# A nanobody against a DUF1795 domain-containing protein

The nanobody covers a surface of the DUF1795 domain-containing protein from a Planctomycetales bacterium where β-strands meet a helix. Aromatic and aliphatic side chains mingle there with polar ones, beside an acidic loop.

Target sequence: MPAQYEKQELRFQYPDNWTLADEQWDEWPHVVSVQSPSGAFWTVHSYPPGSDPQALTQEVLQTLRQEYGDVDSDVVVEDLLGNQAVGYGMDFYCLDFVVSAQTLAVTIGNATLLFVYQAEMREFGDLLPVFRAMMFSVAQSLP

Starting nanobody: EVQLVESGGGLVQAGGSLRLSCVASGIPVMFAYIAWYRQPPGNERDWVATIHLFVTKYADSVKGRFTVSRDNAKNTLYLQMNSLEPEDTATYYCWDRFRRIWGQGTLVTVSS

Structure prediction before any mutation:
């Protein structure tokens, strides 16, 4: 059965066997993250009004390239209940395995959201529907 | 299982620098949610800095002087401490938020 998170502008459902952590909310961005038992990771960042979604996803890609060197990337688009989220799919090496990740950003109403999620490449395809369900859950809860 | 081991503490004069390490085992640090805390003598543990993916946050008292970073090849987080002050004297800990695990701590003493 899904667990529910709700704090200020962020409300979503997530698997009840995943572990949730949230950031301190006295600074931007407001960050909530969940981790699967296998170590897969999904996070949502909420930014102040007026933030540029494209700049946020570009910053994620640049940061990963700085930390991991060669990052294969391509453009990814998702429709979140009529709101177009745009960003990147990314593949890179971490220790002995390949990580697949995606980052997407979108403005819905007055919320600018940045999503980042990842798993080991062999697991990513199986978890992608779960990652997407959590993103849709955030989008459903916004005006 | 998951363990965190801090090192790099020691005695340093005011104005000096130290780099602390937090070596993780049992989980890649990229996928960990780790923060640095410190406990001054006779006081509670205070938050110092957090690194999570590409987001870093710092306590006001250390902004501009301390920097967190990761070395994924060594599965290690670092806390680079510059312009140290006697008030930075504390035992420094790393903390895994998801697993609620502390390291054993490393003592930093800043002399005037």
């Amino acid at each position: 059965m899904p667990a529910q998170y709700e704090k200020q502008e962020l409300r979503f459902q997530y698997p009840d066997n995943w572990t949730l952590a949230d950031e301190q909310w006295d600074e931007w961005p407001h960050v909530v993250s969940v981790q699967s038992p296998s170590g897969a990771f999904w996070t949502v960042h909420s930014y102040p009004p007026g933030s540029d979604p494209q700049a946020l996803t570009q910053e994620v890609l640049q940061t990963l390239r700085q930390e991991y060197g060669d990052v294969d990337s391509d453009v990814v688009v998702e429709d979140l209940l009529g709101n177009q989220a745009v960003g990147y799919g990314m593949d890179f090496y971490c220790l002995d395995f390949v990580v697949s990740a995606q980052t997407l950003a979108v403005t819905i109403g007055n919320a600018t959201l940045l999503f980042v999620y990842q798993a080991e490449m062999r697991e990513f395809g199986d978890l992608l529907p779960v990652f997407r369900a959590m993103m849709f859950s955030v989008a459903q809860s916004l005006p | 299982e998951v363990q965190l081991v801090e090192s790099g503490g020691g005695l340093v004069q005011a104005g000096g620098s130290l780099r602390l390490s937090c070596v993780a085992s049992g989980i890649p640090v990229m996928f960990a949610y780790i923060a640095w805390y410190r406990q001054p003598p006779g006081n509670e543990r205070d938050w110092v800095a957090t690194i999570h993916l590409f987001v870093t946050k710092y306590a006001d008292s250390v902004k501009g002087r301390f920097t967190v970073s990761r070395d994924n090849a060594k599965n290690t987080l670092y806390l680079q401490m510059n312009s140290l002050e006697p008030e930075d004297t504390a035992t420094y800990y790393c903390w895994d938020r998801f697993r609620r695990i502390w390291g054993q701590g490393t003592l930093v003493t800043v002399s005037s």

All structures and binding changes described here are computed predictions, not measurements. Numbering runs sequentially along each chain rather than following an antibody scheme, and every mutation is in the binder.

Initially, the binder's CDR1 loop reaches target Leu64, Tyr68 and Gln118. CDR2 lies against target Phe41, Val60 and Thr63, while CDR3 covers target Ala21 and Gln35.

## Round 1: p.Val55His

The CDR2 mutation p.Val55His leaves predicted affinity essentially unchanged. Valine only grazes target His45, whereas histidine rests against target Pro29 and hydrogen-bonds to His45 and Tyr47. The cost of desolvating polar groups may offset these bonds. Valine stays.

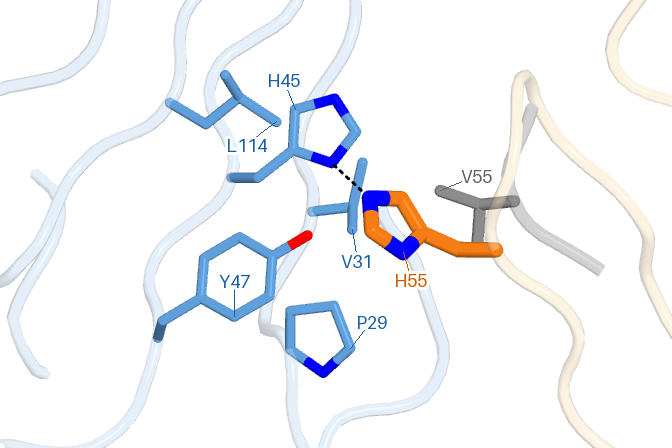
The p.Val55His site (old side chain gray, new orange) with target Pro29, His45 and Tyr47 (blue). The close-ups each come from a single predicted structure, whose polar contacts are dashed; the text goes by what most predictions agree on, which may be fewer bonds.

## Round 2: p.Tyr58Lys

Also in CDR2, p.Tyr58Lys is computed to be neutral. Both side chains merely brush target Glu27, so the added charge forms no salt bridge. The starting design remains the current lead.

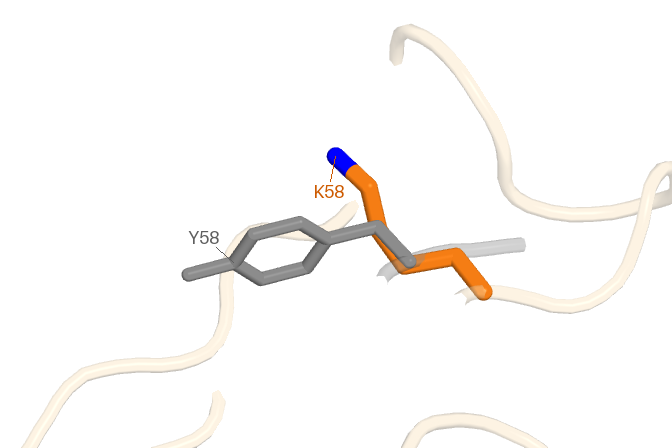
The p.Tyr58Lys site, with no target residue near enough to draw.

## Round 3: p.Tyr33Trp and p.Arg97Phe

Together, p.Tyr33Trp in CDR1 and p.Arg97Phe in CDR3 are predicted to improve binding. Tryptophan keeps tyrosine's contact with target Ala21 and hydrogen bond to Glu23, while spreading onto Asp22, Val31, Val32 and Ser33. Phenylalanine gives up arginine's salt bridge to target Asp22 and makes little contact.

The broader indole ring plausibly supplies the gain, although neither mutation is tested alone. Both are carried forward.

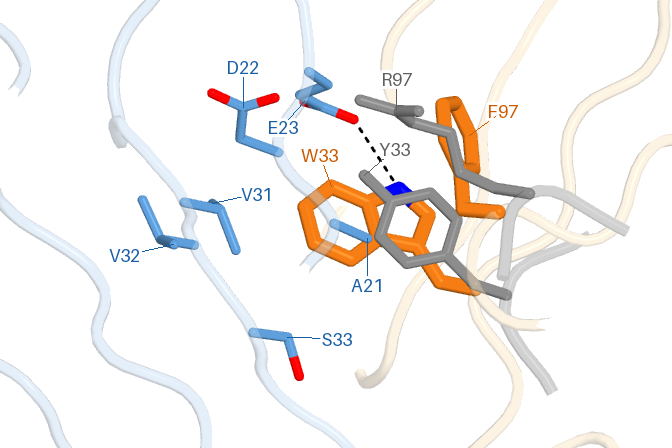
Mutations p.Tyr33Trp and p.Arg97Phe with target Ala21 to Glu23 and Val31 to Ser33.

## Round 4: p.Phe31Asn and p.Lys57Tyr

Predicted affinity decreases with p.Phe31Asn in CDR1 and p.Lys57Tyr in CDR2. In the current lead, binder Phe31 sits against target Phe41, Phe92, Val99 and Gln118. Binder Lys57 pairs with target Glu23 and hydrogen-bonds to the acidic loop's backbone. Neither replacement can be placed reliably, so loss of these interactions is only a likely explanation. The pair is dropped.

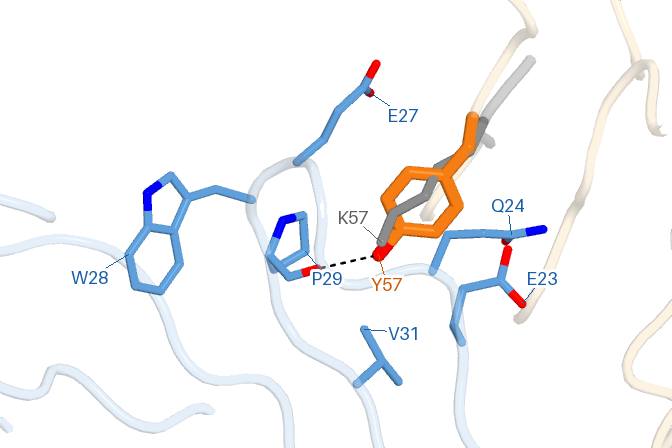
The p.Lys57Tyr site with target Glu23, Glu27 and Pro29.

## Round 5: p.Pro28Ile

In CDR1, p.Pro28Ile makes no appreciable difference to predicted affinity. Isoleucine retains proline's contact with target Cys94 and also reaches target Phe97, but this extra nonpolar contact apparently adds little. Proline stays.

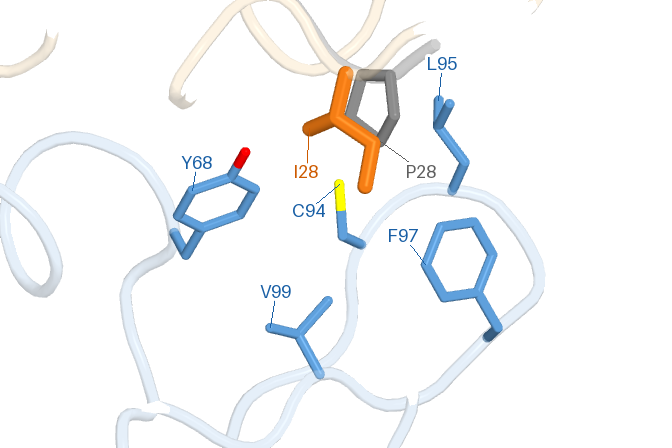
The p.Pro28Ile site with target Cys94, Leu95 and Phe97.

## Round 6: p.Pro28Leu and p.Phe31Tyr

The CDR1 pair p.Pro28Leu and p.Phe31Tyr is computed to be unfavorable. Leucine loses target Cys94 and only skims Leu95. Tyrosine keeps target Phe41 and Gln118 but loses Phe92 and Val99, perhaps because its hydroxyl suits that nonpolar patch poorly. Either could be responsible, and neither is kept.

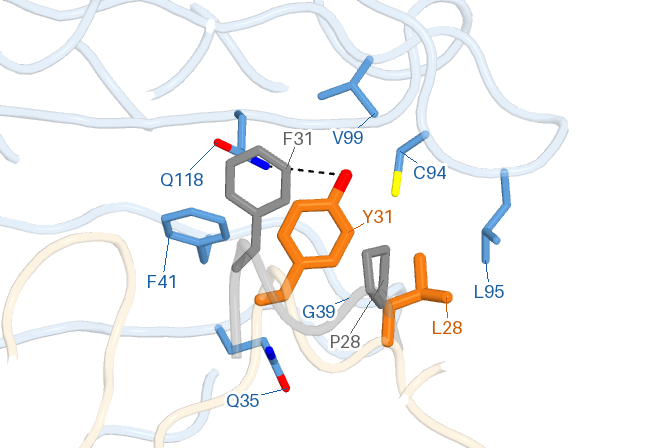
Mutations p.Pro28Leu and p.Phe31Tyr with target Phe41, Cys94, Leu95 and Gln118.

## Round 7: p.His52Phe

The CDR2 mutation p.His52Phe is predicted to impair binding. Phenylalanine adds target Val31 and Ser33 to histidine's contact with Thr43, while binder Lys57 loses its salt bridge to target Glu23. The larger ring may disturb its neighbors, but the contacts give no clear explanation. Histidine is retained.

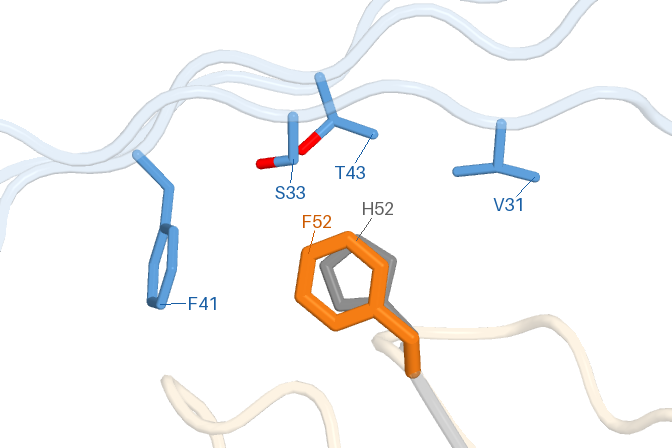
The p.His52Phe site with target Val31, Ser33, Phe41 and Thr43.

## Round 8: p.Phe31Tyr and p.Leu53Trp

When p.Phe31Tyr accompanies p.Leu53Trp in CDR2, predicted affinity decreases. Tyrosine again loses target Phe92 and Val99. Tryptophan keeps leucine's contacts with target Phe41 and Val116 and adds Leu64 and Gln118, while binder Met30 loses target Leu64. This suggests crowding, though the two effects cannot be separated. The current lead stands.

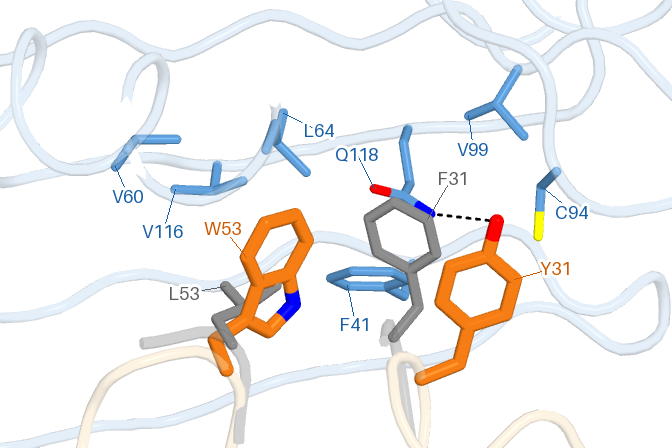
Mutations p.Phe31Tyr and p.Leu53Trp with target Phe41, Leu64, Val116 and Gln118.

## Round 9: p.Phe54Ile

Predicted affinity increases with p.Phe54Ile in CDR2. Like phenylalanine, isoleucine lies against Glu59, Val60 and Thr63 of the target helix, though here it misses Leu114. No new contact explains the gain; the compact, branched side chain may simply fit the helix better. It joins the current lead.

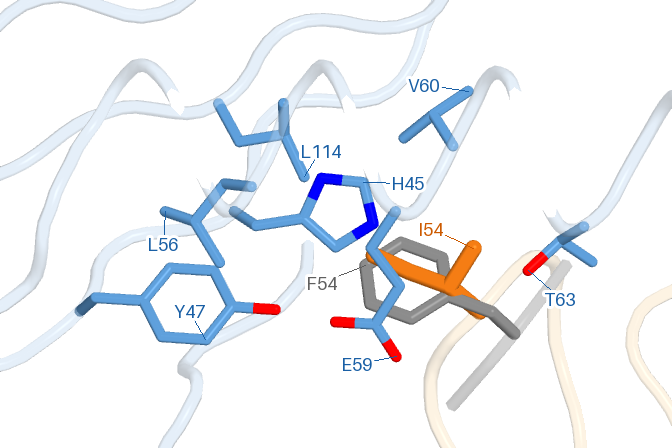
The p.Phe54Ile site with target Glu59, Val60, Thr63 and Leu114.

## Round 10: p.Val55Asp

At the next position, p.Val55Asp is computed to be unfavorable. Aspartate preserves valine's contact with target Pro29 and adds hydrogen bonds to His45 and Tyr47. Taking a carboxylate partly out of water probably costs more than these bonds return, consistent with the tolerance of the largely uncharged histidine earlier. Valine remains.

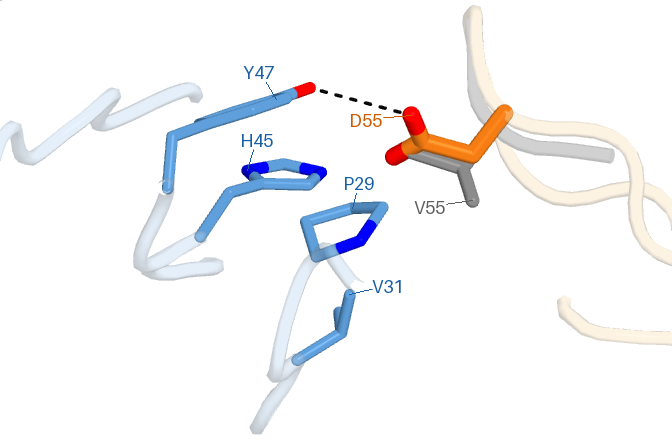
The p.Val55Asp site with target Pro29, Val31, His45 and Tyr47.

## Round 11: p.Phe98Ile and p.Arg99Tyr

In CDR3, p.Phe98Ile with p.Arg99Tyr is predicted to impair binding. Phenylalanine spans the target strands at Thr19 to Ala21 and Ser33 to Gln35, whereas isoleucine reaches only Gln35. Tyrosine, like arginine, hydrogen-bonds to that glutamine. Lost aromatic coverage therefore seems the likelier cause, although it is not isolated. Both are discarded.

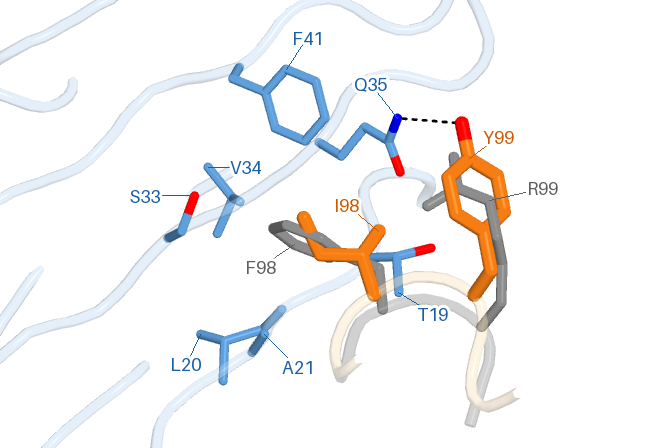
Mutations p.Phe98Ile and p.Arg99Tyr with target Thr19, Ala21, Ser33 and Gln35.

## Round 12: p.His52Asn and p.Arg99Glu

With p.His52Asn and p.Arg99Glu, predicted affinity decreases sharply. Asparagine loses histidine's contact with target Thr43, and glutamate loses arginine's hydrogen bond to target Gln35. Binder Leu53, Ile54 and Lys57 also shed contacts, suggesting a wider loosening of CDR2. Neither mutation is adopted.

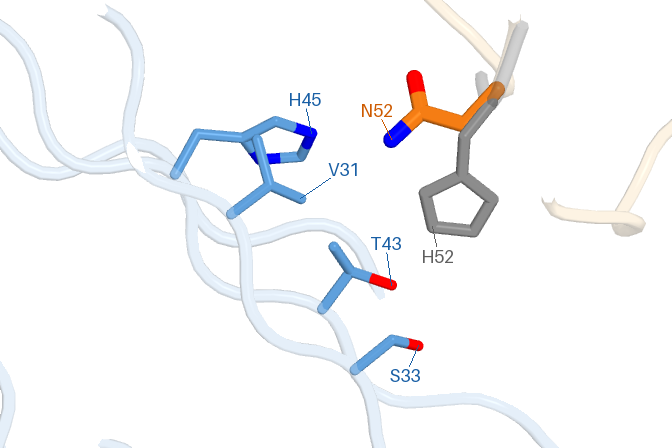
The p.His52Asn site with target Val31, Thr43 and His45.

## Round 13: p.Phe31Asn and p.Val55Ile

Combining p.Phe31Asn and p.Val55Ile is computed to be unfavorable. Asparagine still meets target Phe41 and hydrogen-bonds to Gln118 and the Gly39 backbone, but loses the ring's contact with target Phe97. Isoleucine adds target His45 to Pro29. The polar bonds may be poor substitutes for aromatic packing, though isoleucine could also contribute. The current lead is unchanged.

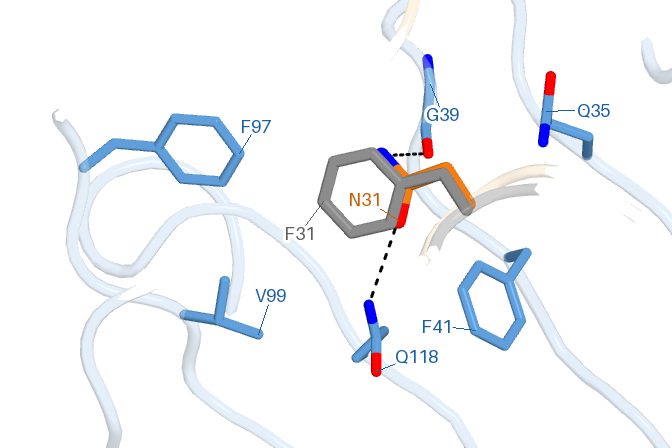
The p.Phe31Asn site with target Gly39, Phe41, Phe97 and Gln118.

## Round 14: p.Ile27Asn and p.Met30Phe

The CDR1 pair p.Ile27Asn and p.Met30Phe is predicted to improve binding. Where isoleucine has no stable partner, asparagine hydrogen-bonds to target Gln35 and leans on Phe41. Phenylalanine extends methionine's footprint on the target helix from Leu64 and Tyr68 to Thr63 and Glu67. The new bond, the wider packing or both may help, and both mutations are kept.

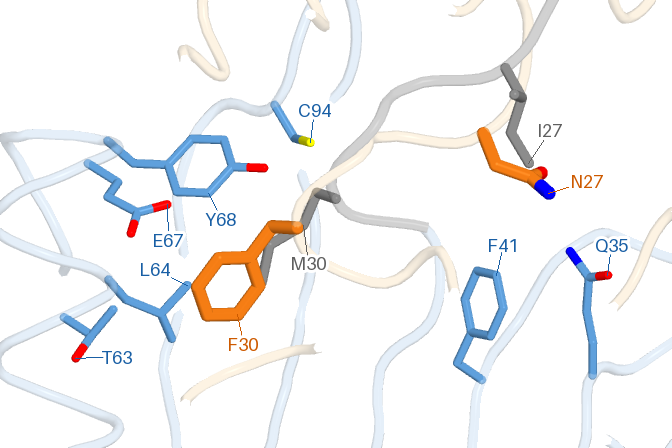
Mutations p.Ile27Asn and p.Met30Phe with target Gln35, Phe41, Leu64 and Tyr68.

## Round 15: p.Pro28Ile and p.Val55Asp

Together, p.Pro28Ile and p.Val55Asp are predicted to impair binding severely. Aspartate again bonds to target His45 and Tyr47, but isoleucine now loses target Cys94. Binder Asn27 leaves target Gln35 and Phe41, and binder Phe30 leaves target Glu67. Proline's rigidity may matter more in the remodeled CDR1, so that its loss compounds the aspartate penalty. Neither is retained.

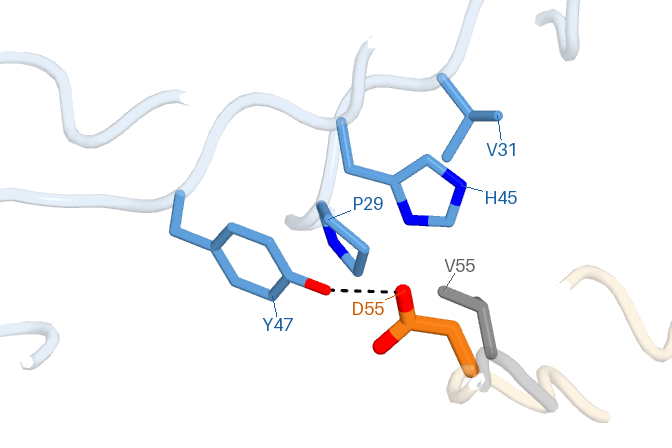
The p.Val55Asp site beside target Pro29, His45 and Tyr47.

## The resulting design

The best design comes from round 14 and carries p.Ile27Asn, p.Met30Phe, p.Tyr33Trp, p.Phe54Ile and p.Arg97Phe. Predicted affinity increases greatly over the start, and the interface is modeled with confidence.

Final nanobody: EVQLVESGGGLVQAGGSLRLSCVASGNPVFFAWIAWYRQPPGNERDWVATIHLIVTKYADSVKGRFTVSRDNAKNTLYLQMNSLEPEDTATYYCWDFFRRIWGQGTLVTVSS

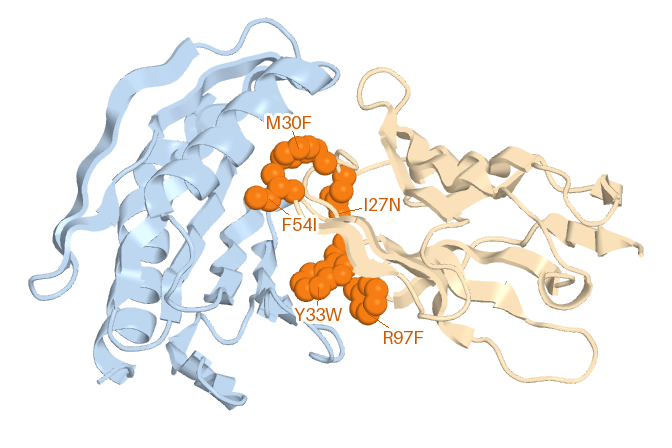
The final complex, with the target pale blue, the binder pale orange and the mutated side chains as orange spheres.

## What this target wants from a binder

The predictions favor broad aromatic coverage: binder Phe30 on the helix, Phe31 beside target Phe41, and binder Trp33 and Phe98 across the strands. The evidence for these comes from paired mutations. In CDR2, they favor His52 followed by the moderately sized aliphatic Leu53, Ile54 and Val55.

Polar residues complete the modeled interface. Binder Asn27, possibly positioned by Pro28, bonds to target Gln35, and binder Lys57 holds the acidic loop's backbone. Framework Lys63 and Arg70 pair with target Glu27 and Glu67, respectively.

The predictions argue against aspartate at binder position 55 and phenylalanine at 52. Less directly, they disfavor polar replacements at 31, extra bulk at 53, loss of the ring at 98, and especially Asn52 combined with Glu99. Added hydrogen bonds alone do not ensure higher predicted affinity on this surface.